Student: This site on a PaaI family thioesterase mixes leucines and prolines with charged and polar groups. How can a nanobody cover the greasy parts without leaving polar atoms unpartnered?

The target is: MFTEFGEKLGFHIVHQSPQQVEMTMPVEGNRQIVGLLHGGATAALIEEAGSRLALELAQPGMVPAGTELSVSHVASAQGDEVCAIAELLHRGKKNCVVQVRVCDGPMTVAIGRITCVYIAK

The starting binder is: QVQLVQSGGGLVQAGGSLRLSCAASVRGFTISVMGWYRQAPGKQRELVADIVDGVDPLYADSGKGRFTISRDNAKNTVYLQMNRLKPEDTAVYYCHANLIRDEPEDAWGQGTQVTVSS

Modelled complex:
């Protein structure tokens, strides 16, 4: 289930496990003014994938709140769809850091990192 | 449906050891986190340790160096080895599992009393 924002961008969960969250997003409907995939849409995908992994690892009664998001856009997507793969970098008592790689097939389009703190529901 | 069945616990003298076990009976769910919490009289339930497959365990400061968590994935069983027990370790210990499906869910064991006498 996704929020209204995720539905507007067309997010889809492909895989969930304790080690990895994999999500896709279409390029169509998410283009910037000159027709390339909008970097903001890529950033939203990164945050969603990373936040989902953080949520699955939360202690009872806690939810993650993002405190930092960084994205390096390293190539333009050329296909119809991109895939984000979130993996844990660091897990602490009160926080976590997740790395997310966004790919167009074998090509890396972006690499992101999200830091979350856990707060009470 | 998930059930967490705990074993172990009891009364031990200070300096002694106990091993807690918790077996998860799950169908249709993947377990992401398994761990142990404890609750002493008049206090809030607090993390003791938890473990995610393929990730180093997380330990609360109170038991770090004395407690060891381990997991047998084939049996969906988590263990807590507690050494050099102190009276302040006296509490009800609860097994916890976080499940993966569409949304995260928490499952809890029935609780077991650990009492450490001086």
């Amino acid at each position: 289930m996704f929020t209204e924002f995720g539905e507007k961008l067309g997010f889809h969960i492909v895989h969930q496990s304790p080690q990895q969250v994999e999500m896709t997003m279409p390029v169509e409907g998410n283009r910037q003014i000159v027709g390339l995939l909008h970097g903001g849409a890529t950033a939203a995908l990164i945050e969603e994938a990373g936040s989902r992994l953080a949520l699955e690892l939360a202690q009872p009664g806690m939810v993650p709140a993002g405190t930092e998001l960084s994205v390096s856009h390293v190539a333009s997507a050329q296909g119809d769809e991109v895939c984000a793969i979130a993996e844990l970098l660091h897990r602490g008592k009160k926080n976590c850091v997740v790395q997310v790689r966004v790919c167009d097939g074998p090509m890396t389009v972006a690499i992101g990192r999200i830091t979350c703190v856990y707060i009470a529901k | 449906q998930v059930q967490l069945v705990q074993s172990g616990g009891g009364l031990v003298q200070a300096g002694g050891s106990l091993r807690l076990s918790c077996a998860a009976s799950v169908r249709g769910f993947t377990i992401s986190v398994m761990g142990w919490y404890r609750q002493a009289p008049g206090k809030q339930r607090e993390l003791v340790a938890d473990i995610v497959d393929g990730v180093d365990p997380l330990y609360a400061d109170s038991g770090k160096g004395r407690f060891t968590i381990s997991r047998d994935n084939a049996k969906n069983t988590v263990y807590l080895q507690m050494n050099r027990l102190k009276p302040e370790d006296t509490a009800v210990y609860y097994c916890h599992a976080n499940l993966i499906r569409d949304e995260p869910e928490d499952a809890w064991g029935q609780g077991t009393q650990v009492t450490v006498s001086s």

Tutor: We can follow substitutions in the binder, comparing each step with the incumbent, the best design so far. All structures and outcomes here are computed predictions, with nothing measured experimentally. Numbering runs sequentially along each chain, not by an antibody scheme.

Student: Take S32K/D53Y/P104I. Binder Ser32 touches target Pro18 and hydrogen-bonds to the Glu56 backbone, Asp53 makes a backbone hydrogen bond with target Gln19, and Pro104 rests on target Leu55.

Tutor: That is far inferior by the score, with no reliable placement on the target. Lysine may be too long for serine's niche.

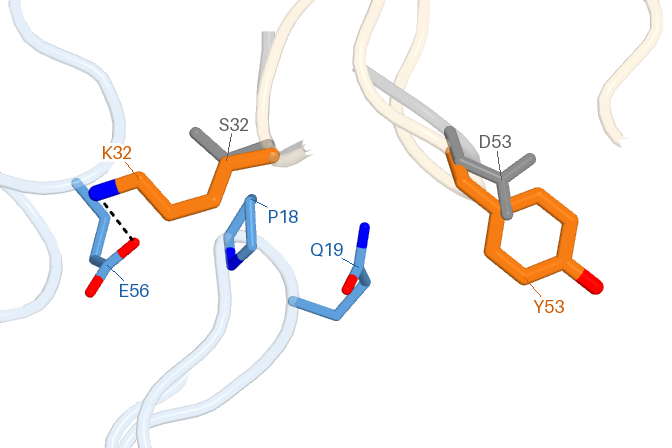
S32K/D53Y near target Pro18, Gln19 and Glu56, with old side chains gray, new ones orange and target residues blue. Dashes in these pictures mark polar contacts in a single prediction; the text counts only contacts that most of the models share.

Student: And V52D/L58W? The valine lies against target Leu57 and Arg91, the leucine along target Arg91, Gly92 and Lys93.

Tutor: By the score it is far inferior, and the docking is uncertain. Burying aspartate beside a leucine may cost more than the nearby arginine repays.

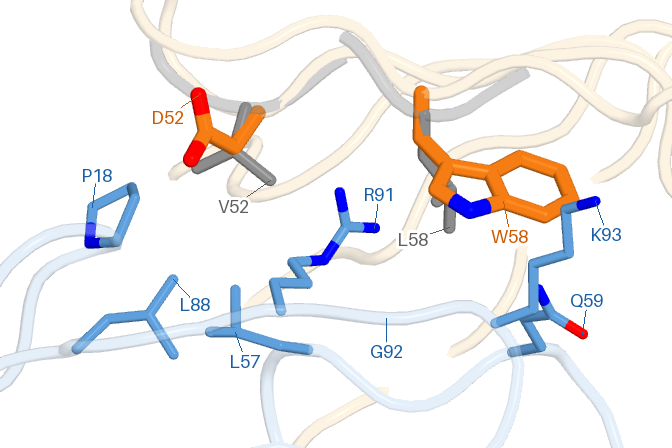
V52D/L58W overlaid on the earlier pose, near target Leu57, Arg91 and Lys93.

Student: What about I31F/S32I/V55I? Binder Ile31 grazes target Pro18, Ser32 bonds to target Glu56, and Val55 meets target Leu88.

Tutor: Far inferior again, without a dependable pose. Every side chain grows and the serine hydroxyl disappears, so crowding or lost bonding could contribute.

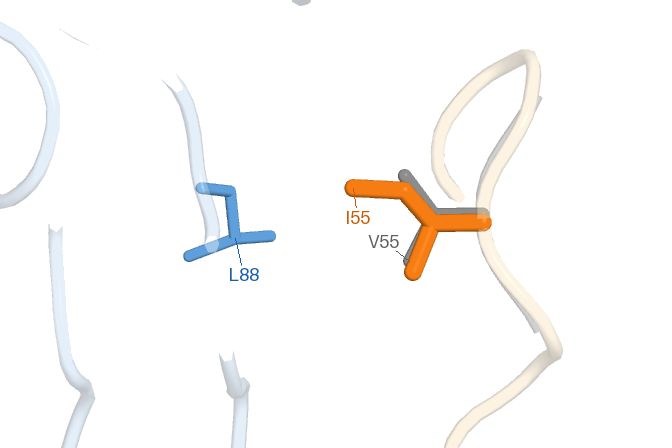
V55I overlaid on the earlier pose beside target Leu88.

Student: V52D/I100H pairs that aspartate with replacing binder Ile100, which covers target Gln16, Ser17, Pro18 and Glu56.

Tutor: This step is far inferior and yields no trustworthy complex. Making both hydrophobic contacts polar is a plausible cause.

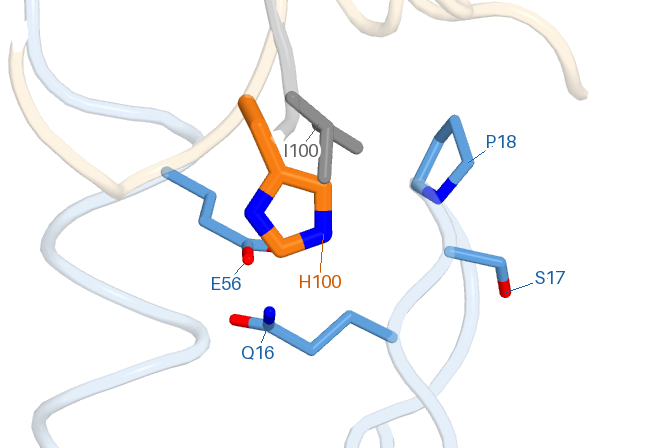
I100H overlaid on the earlier pose near target Gln16, Ser17, Pro18 and Glu56.

Student: L58E/N98Y changes the leucine along the target's Lys93 loop and an asparagine bonded to the target's Glu56 backbone.

Tutor: The score rates it far inferior, and its position is unresolved. Glutamate may pack poorly, or tyrosine may not fit against the helix.

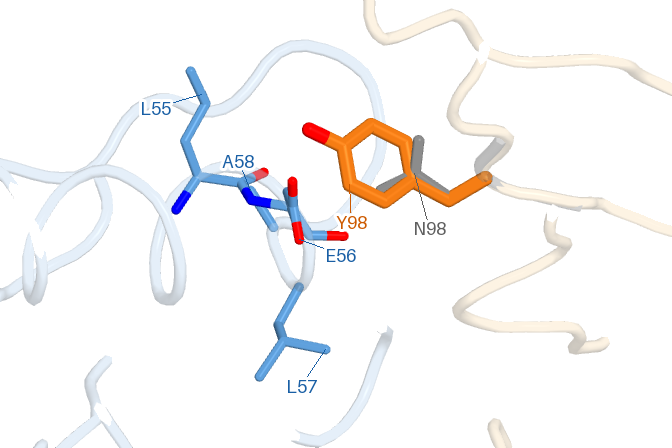
N98Y overlaid on the earlier pose beside target Leu55 through Ala58.

Student: How does S32R/D53R/L58F fare? The old residues meet target Glu56, Gln19 and the Lys93 loop, respectively.

Tutor: It is far inferior, with no convincing pose. Added bulk or positive charge might be responsible.

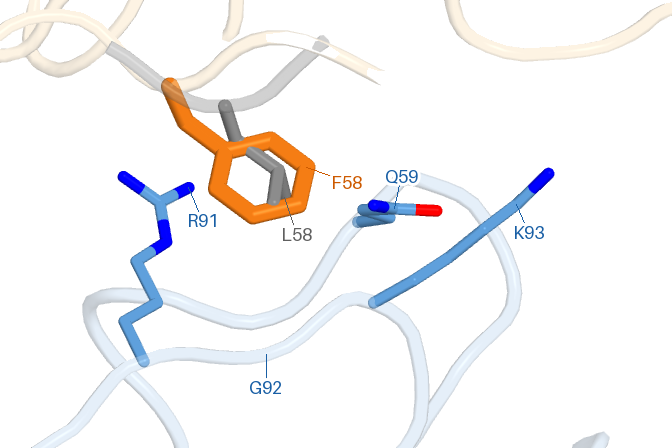
L58F near target Gln59, Arg91, Gly92 and Lys93.

Student: I100K/D102T replaces the isoleucine over target Pro18 and an aspartate that only brushes target Arg52.

Tutor: It is inferior by the score. The placement is unreliable, but lysine may be a poor stand-in for a hydrophobic contact.

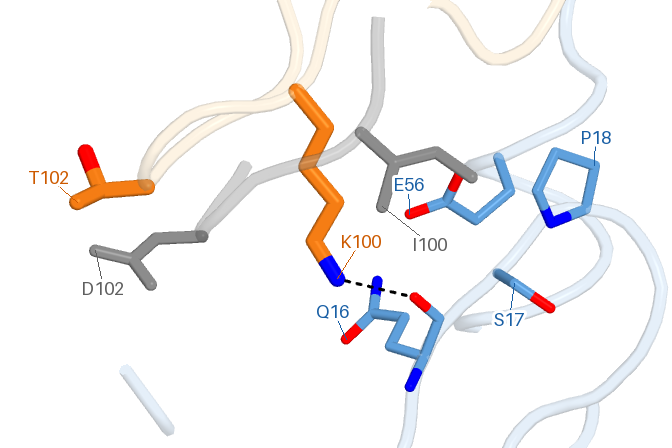
I100K/D102T near target Gln16, Ser17, Pro18 and Glu56.

Student: And V33I/N98R/I100F? The valine touches target Leu57, the asparagine bonds to the target's Glu56 backbone, and the isoleucine covers target Gln16 and its neighbors.

Tutor: This is far superior by the score and becomes the incumbent. Binder Arg98 hydrogen-bonds to the backbone of target Leu55, Glu56 and Ala58. Ile33 stays on target Leu57, Phe100 rests on target Gln16, and Ser32 trades its backbone bond for one to the target's Glu56 side chain. A helix end exposes carbonyl oxygens, which probably suit arginine's reach, charge and hydrogen-bond donors. Still, the substitutions arrive together, so none earns sole credit.

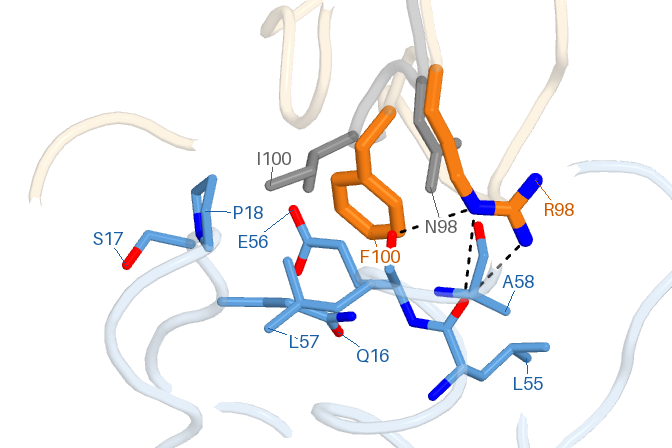
N98R/I100F near target Gln16 through Pro18 and Leu55 through Ala58.

Student: From there, R98Q/F100M exchanges that backbone-bonding arginine and the ring on target Gln16.

Tutor: The result is far inferior, with uncertain docking. Shorter, neutral glutamine probably cannot span the same carbonyls, though methionine may also matter.

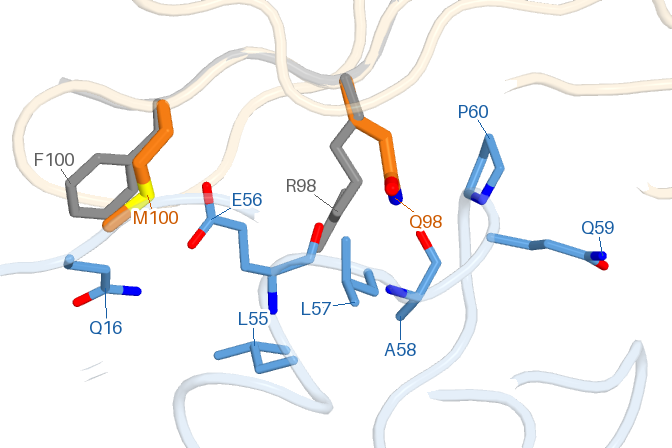
R98Q/F100M overlaid on the earlier pose near target Gln16 and Leu55 through Pro60.

Student: D53G/L58P/R98K alters the same arginine, the aspartate at target Gln19, and the leucine on target Arg91 and Gly92.

Tutor: Far inferior by the score, and no clear pose emerges. Lysine keeps the charge without arginine's broad bonding group, while glycine and proline could reshape CDR2.

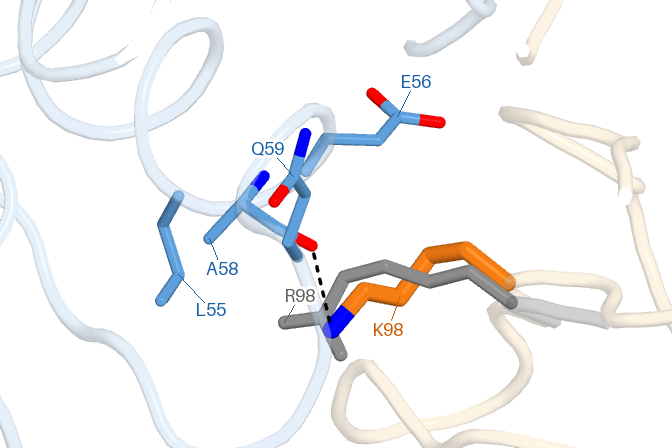
R98K near target Leu55, Glu56, Ala58 and Gln59.

Student: What of H96Y/D106L? Both old residues press against target Pro60.

Tutor: It comes out far inferior. Both replacements still touch Pro60, and binder Leu47 reaches target Gln59, but Ser32 loses its hold on target Glu56. The larger residues may shift the binder.

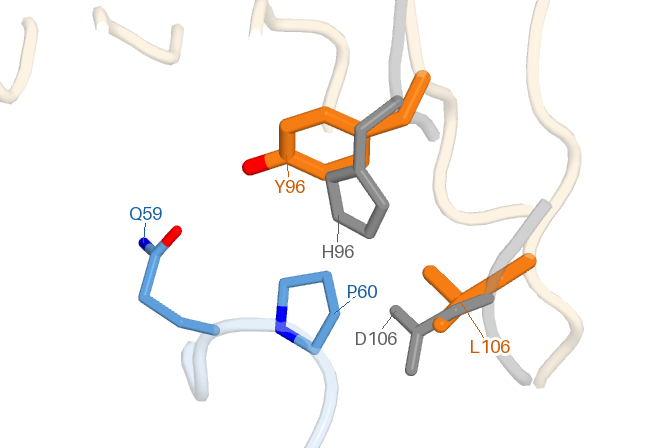
H96Y/D106L beside target Gln59 and Pro60.

Student: D50P/L58F/P104R changes an aspartate salt-bridged to target Arg91, the leucine on that arginine, and the proline on target Leu55.

Tutor: By the score this is far inferior, and the complex is poorly defined. Proline removes the salt bridge and could distort the binder's strand.

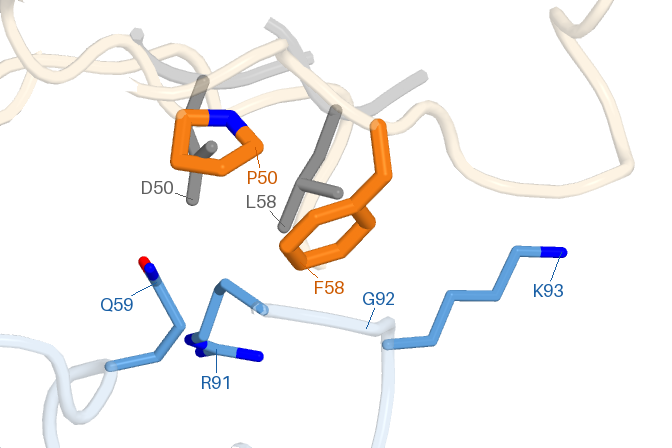
D50P/L58F near target Gln59, Arg91, Gly92 and Lys93.

Student: D50Y/V52T also replaces that aspartate, along with the valine on target Leu57 and Arg91.

Tutor: It too is far inferior, without a credible placement. Both replacements of binder Asp50 remove its charge, which suggests that the salt bridge matters, though neither is isolated.

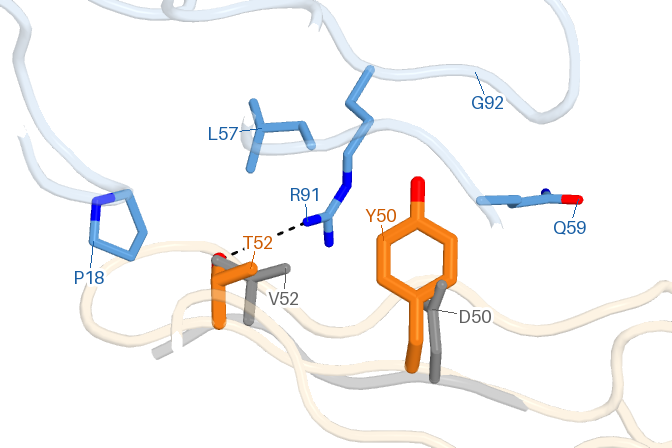
D50Y/V52T near target Leu57, Gln59 and Arg91.

Student: And V55T/E103A? The valine sits on target Leu88, while the glutamate has no consistent partner.

Tutor: This step is superior by the score, and both substitutions join the incumbent. Binder Thr55 only skims target Leu88, Ala103 has no steady contact, and Phe100 gains target Glu56. These contacts explain little. Removing a negative charge might ease repulsion from Glu56, or threonine might suit an exposed edge.

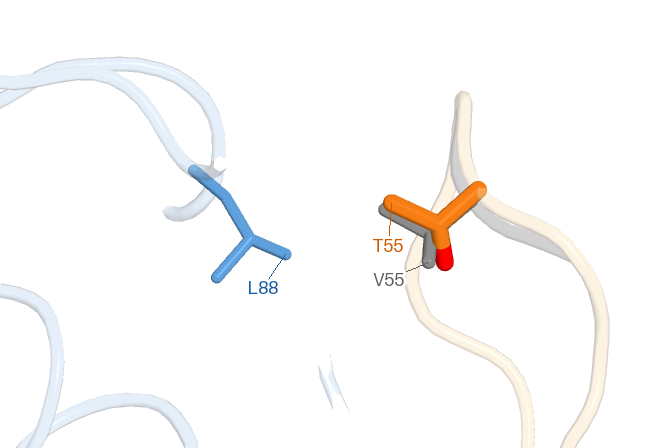
V55T beside target Leu88.

Student: P104T/D106H changes the proline on target Leu55 and the aspartate on target Pro60.

Tutor: The score places it far inferior. Histidine keeps the Pro60 contact, but threonine has no stable partner. Binder Arg98 gains packing on target Glu56 while Ser32 loses its bond and packing there, perhaps reflecting a shifted fit.

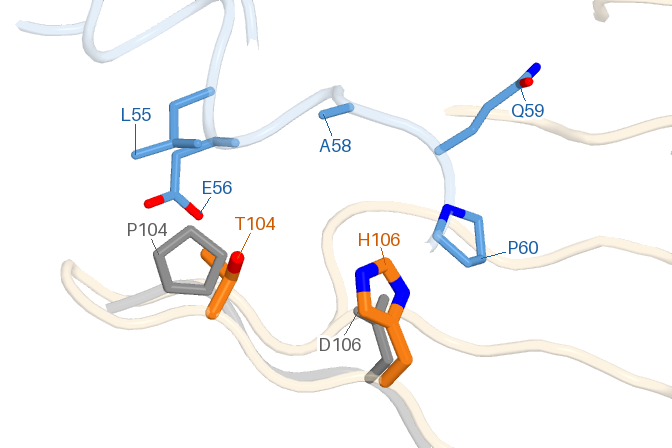
P104T/D106H near target Leu55, Glu56 and Pro60.

Student: Y59F/P104V changes that proline too, plus a tyrosine with a backbone hydrogen bond to target Lys93.

Tutor: It is about level by the score, so the incumbent stays. The backbone bond survives, needing no tyrosine hydroxyl. Valine settles on target Glu56, possibly offsetting losses: binder Arg98 gives up its Glu56 bond and its packing on target Ala58, and binder Phe100 leaves Glu56.

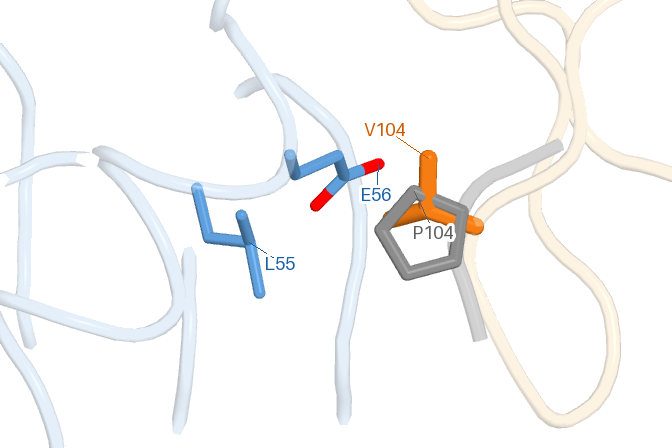
P104V beside target Leu55 and Glu56.

Student: What about T30P/I31P/R101S? Binder Thr30 rests on target Pro18, Ile31 grazes it, and Arg101 now has no steady contact.

Tutor: That is far inferior. Neither proline holds a contact, and the serine just brushes target Gln16 and Glu56. Binder Phe100 gains target Ser17, while Arg98 loses packing on target Ala58. Consecutive prolines may bend CDR1 away.

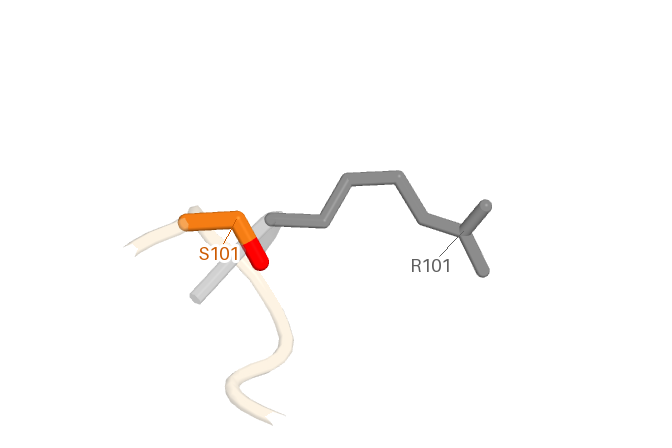
R101S, with no target residue close enough to draw.

Student: I33T/D106Y replaces the isoleucine on target Leu57 and the aspartate on target Pro60.

Tutor: Far inferior by the score, with no settled pose. Threonine offers less hydrophobic surface, and tyrosine may crowd Pro60.

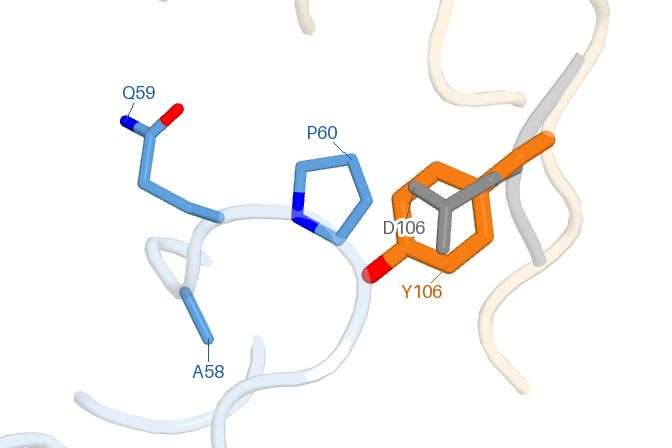
D106Y near target Ala58, Gln59 and Pro60.

Student: And T30I/I33V/F100L? The threonine touches target Pro18, the isoleucine target Leu57, and the phenylalanine target Gln16 and Glu56.

Tutor: It is inferior by the score. Those contacts persist and the leucine adds target Ser17, yet binder Arg98 loses its bond to target Glu56 and packing on target Ala58. The larger Ile33 and Phe100 may help position that arginine.

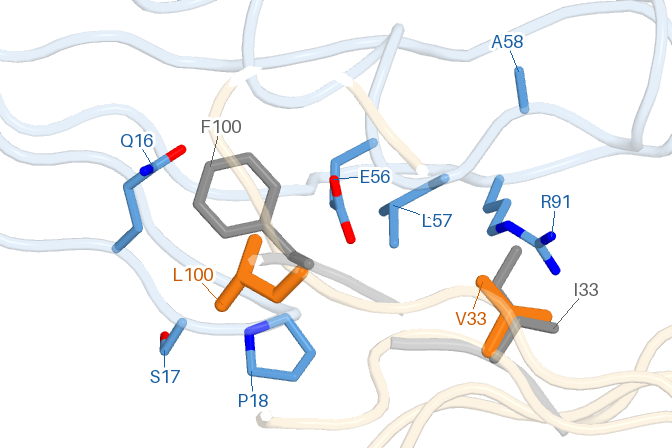
I33V/F100L near target Gln16, Ser17, Glu56 and Leu57.

Student: Which design stands best overall?

Tutor: The one carrying V33I/V55T/N98R/I100F/E103A. It is far superior to the start by the score, with a moderately confident predicted interface.

Its sequence is: QVQLVQSGGGLVQAGGSLRLSCAASVRGFTISIMGWYRQAPGKQRELVADIVDGTDPLYADSGKGRFTISRDNAKNTVYLQMNRLKPEDTAVYYCHARLFRDAPEDAWGQGTQVTVSS

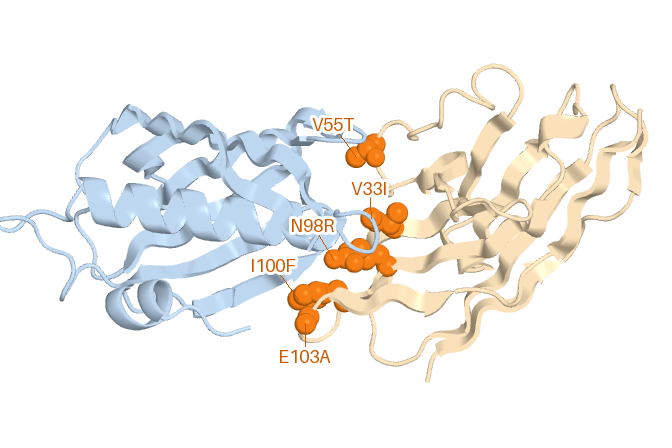
The final complex, with the target pale blue, the binder pale orange and side chains differing from the start as orange spheres.

Student: What does this target want from a binder?

Tutor: The predictions favor arginine at binder position 98, bonding to the backbone at the target's helix end, together with hydrophobic Ile33 on target Leu57 and aromatic Phe100 on target Gln16 and Glu56. They favor keeping small, polar Ser32 at target Glu56, hydrophobic Val52 and Leu58 around target Arg91, and acidic Asp50 and Asp61 opposite target Arg91 and Lys93. Binder Tyr37, His96, Asp106 and Trp108 surround target Pro60.

They disfavor designs with bulk at binder positions 32, 96 or 106, polar residues at 33 or 52, shorter substitutes for Arg98, or new prolines in CDR1 and CDR2. Because every step combines substitutions, each single-position preference remains an inference.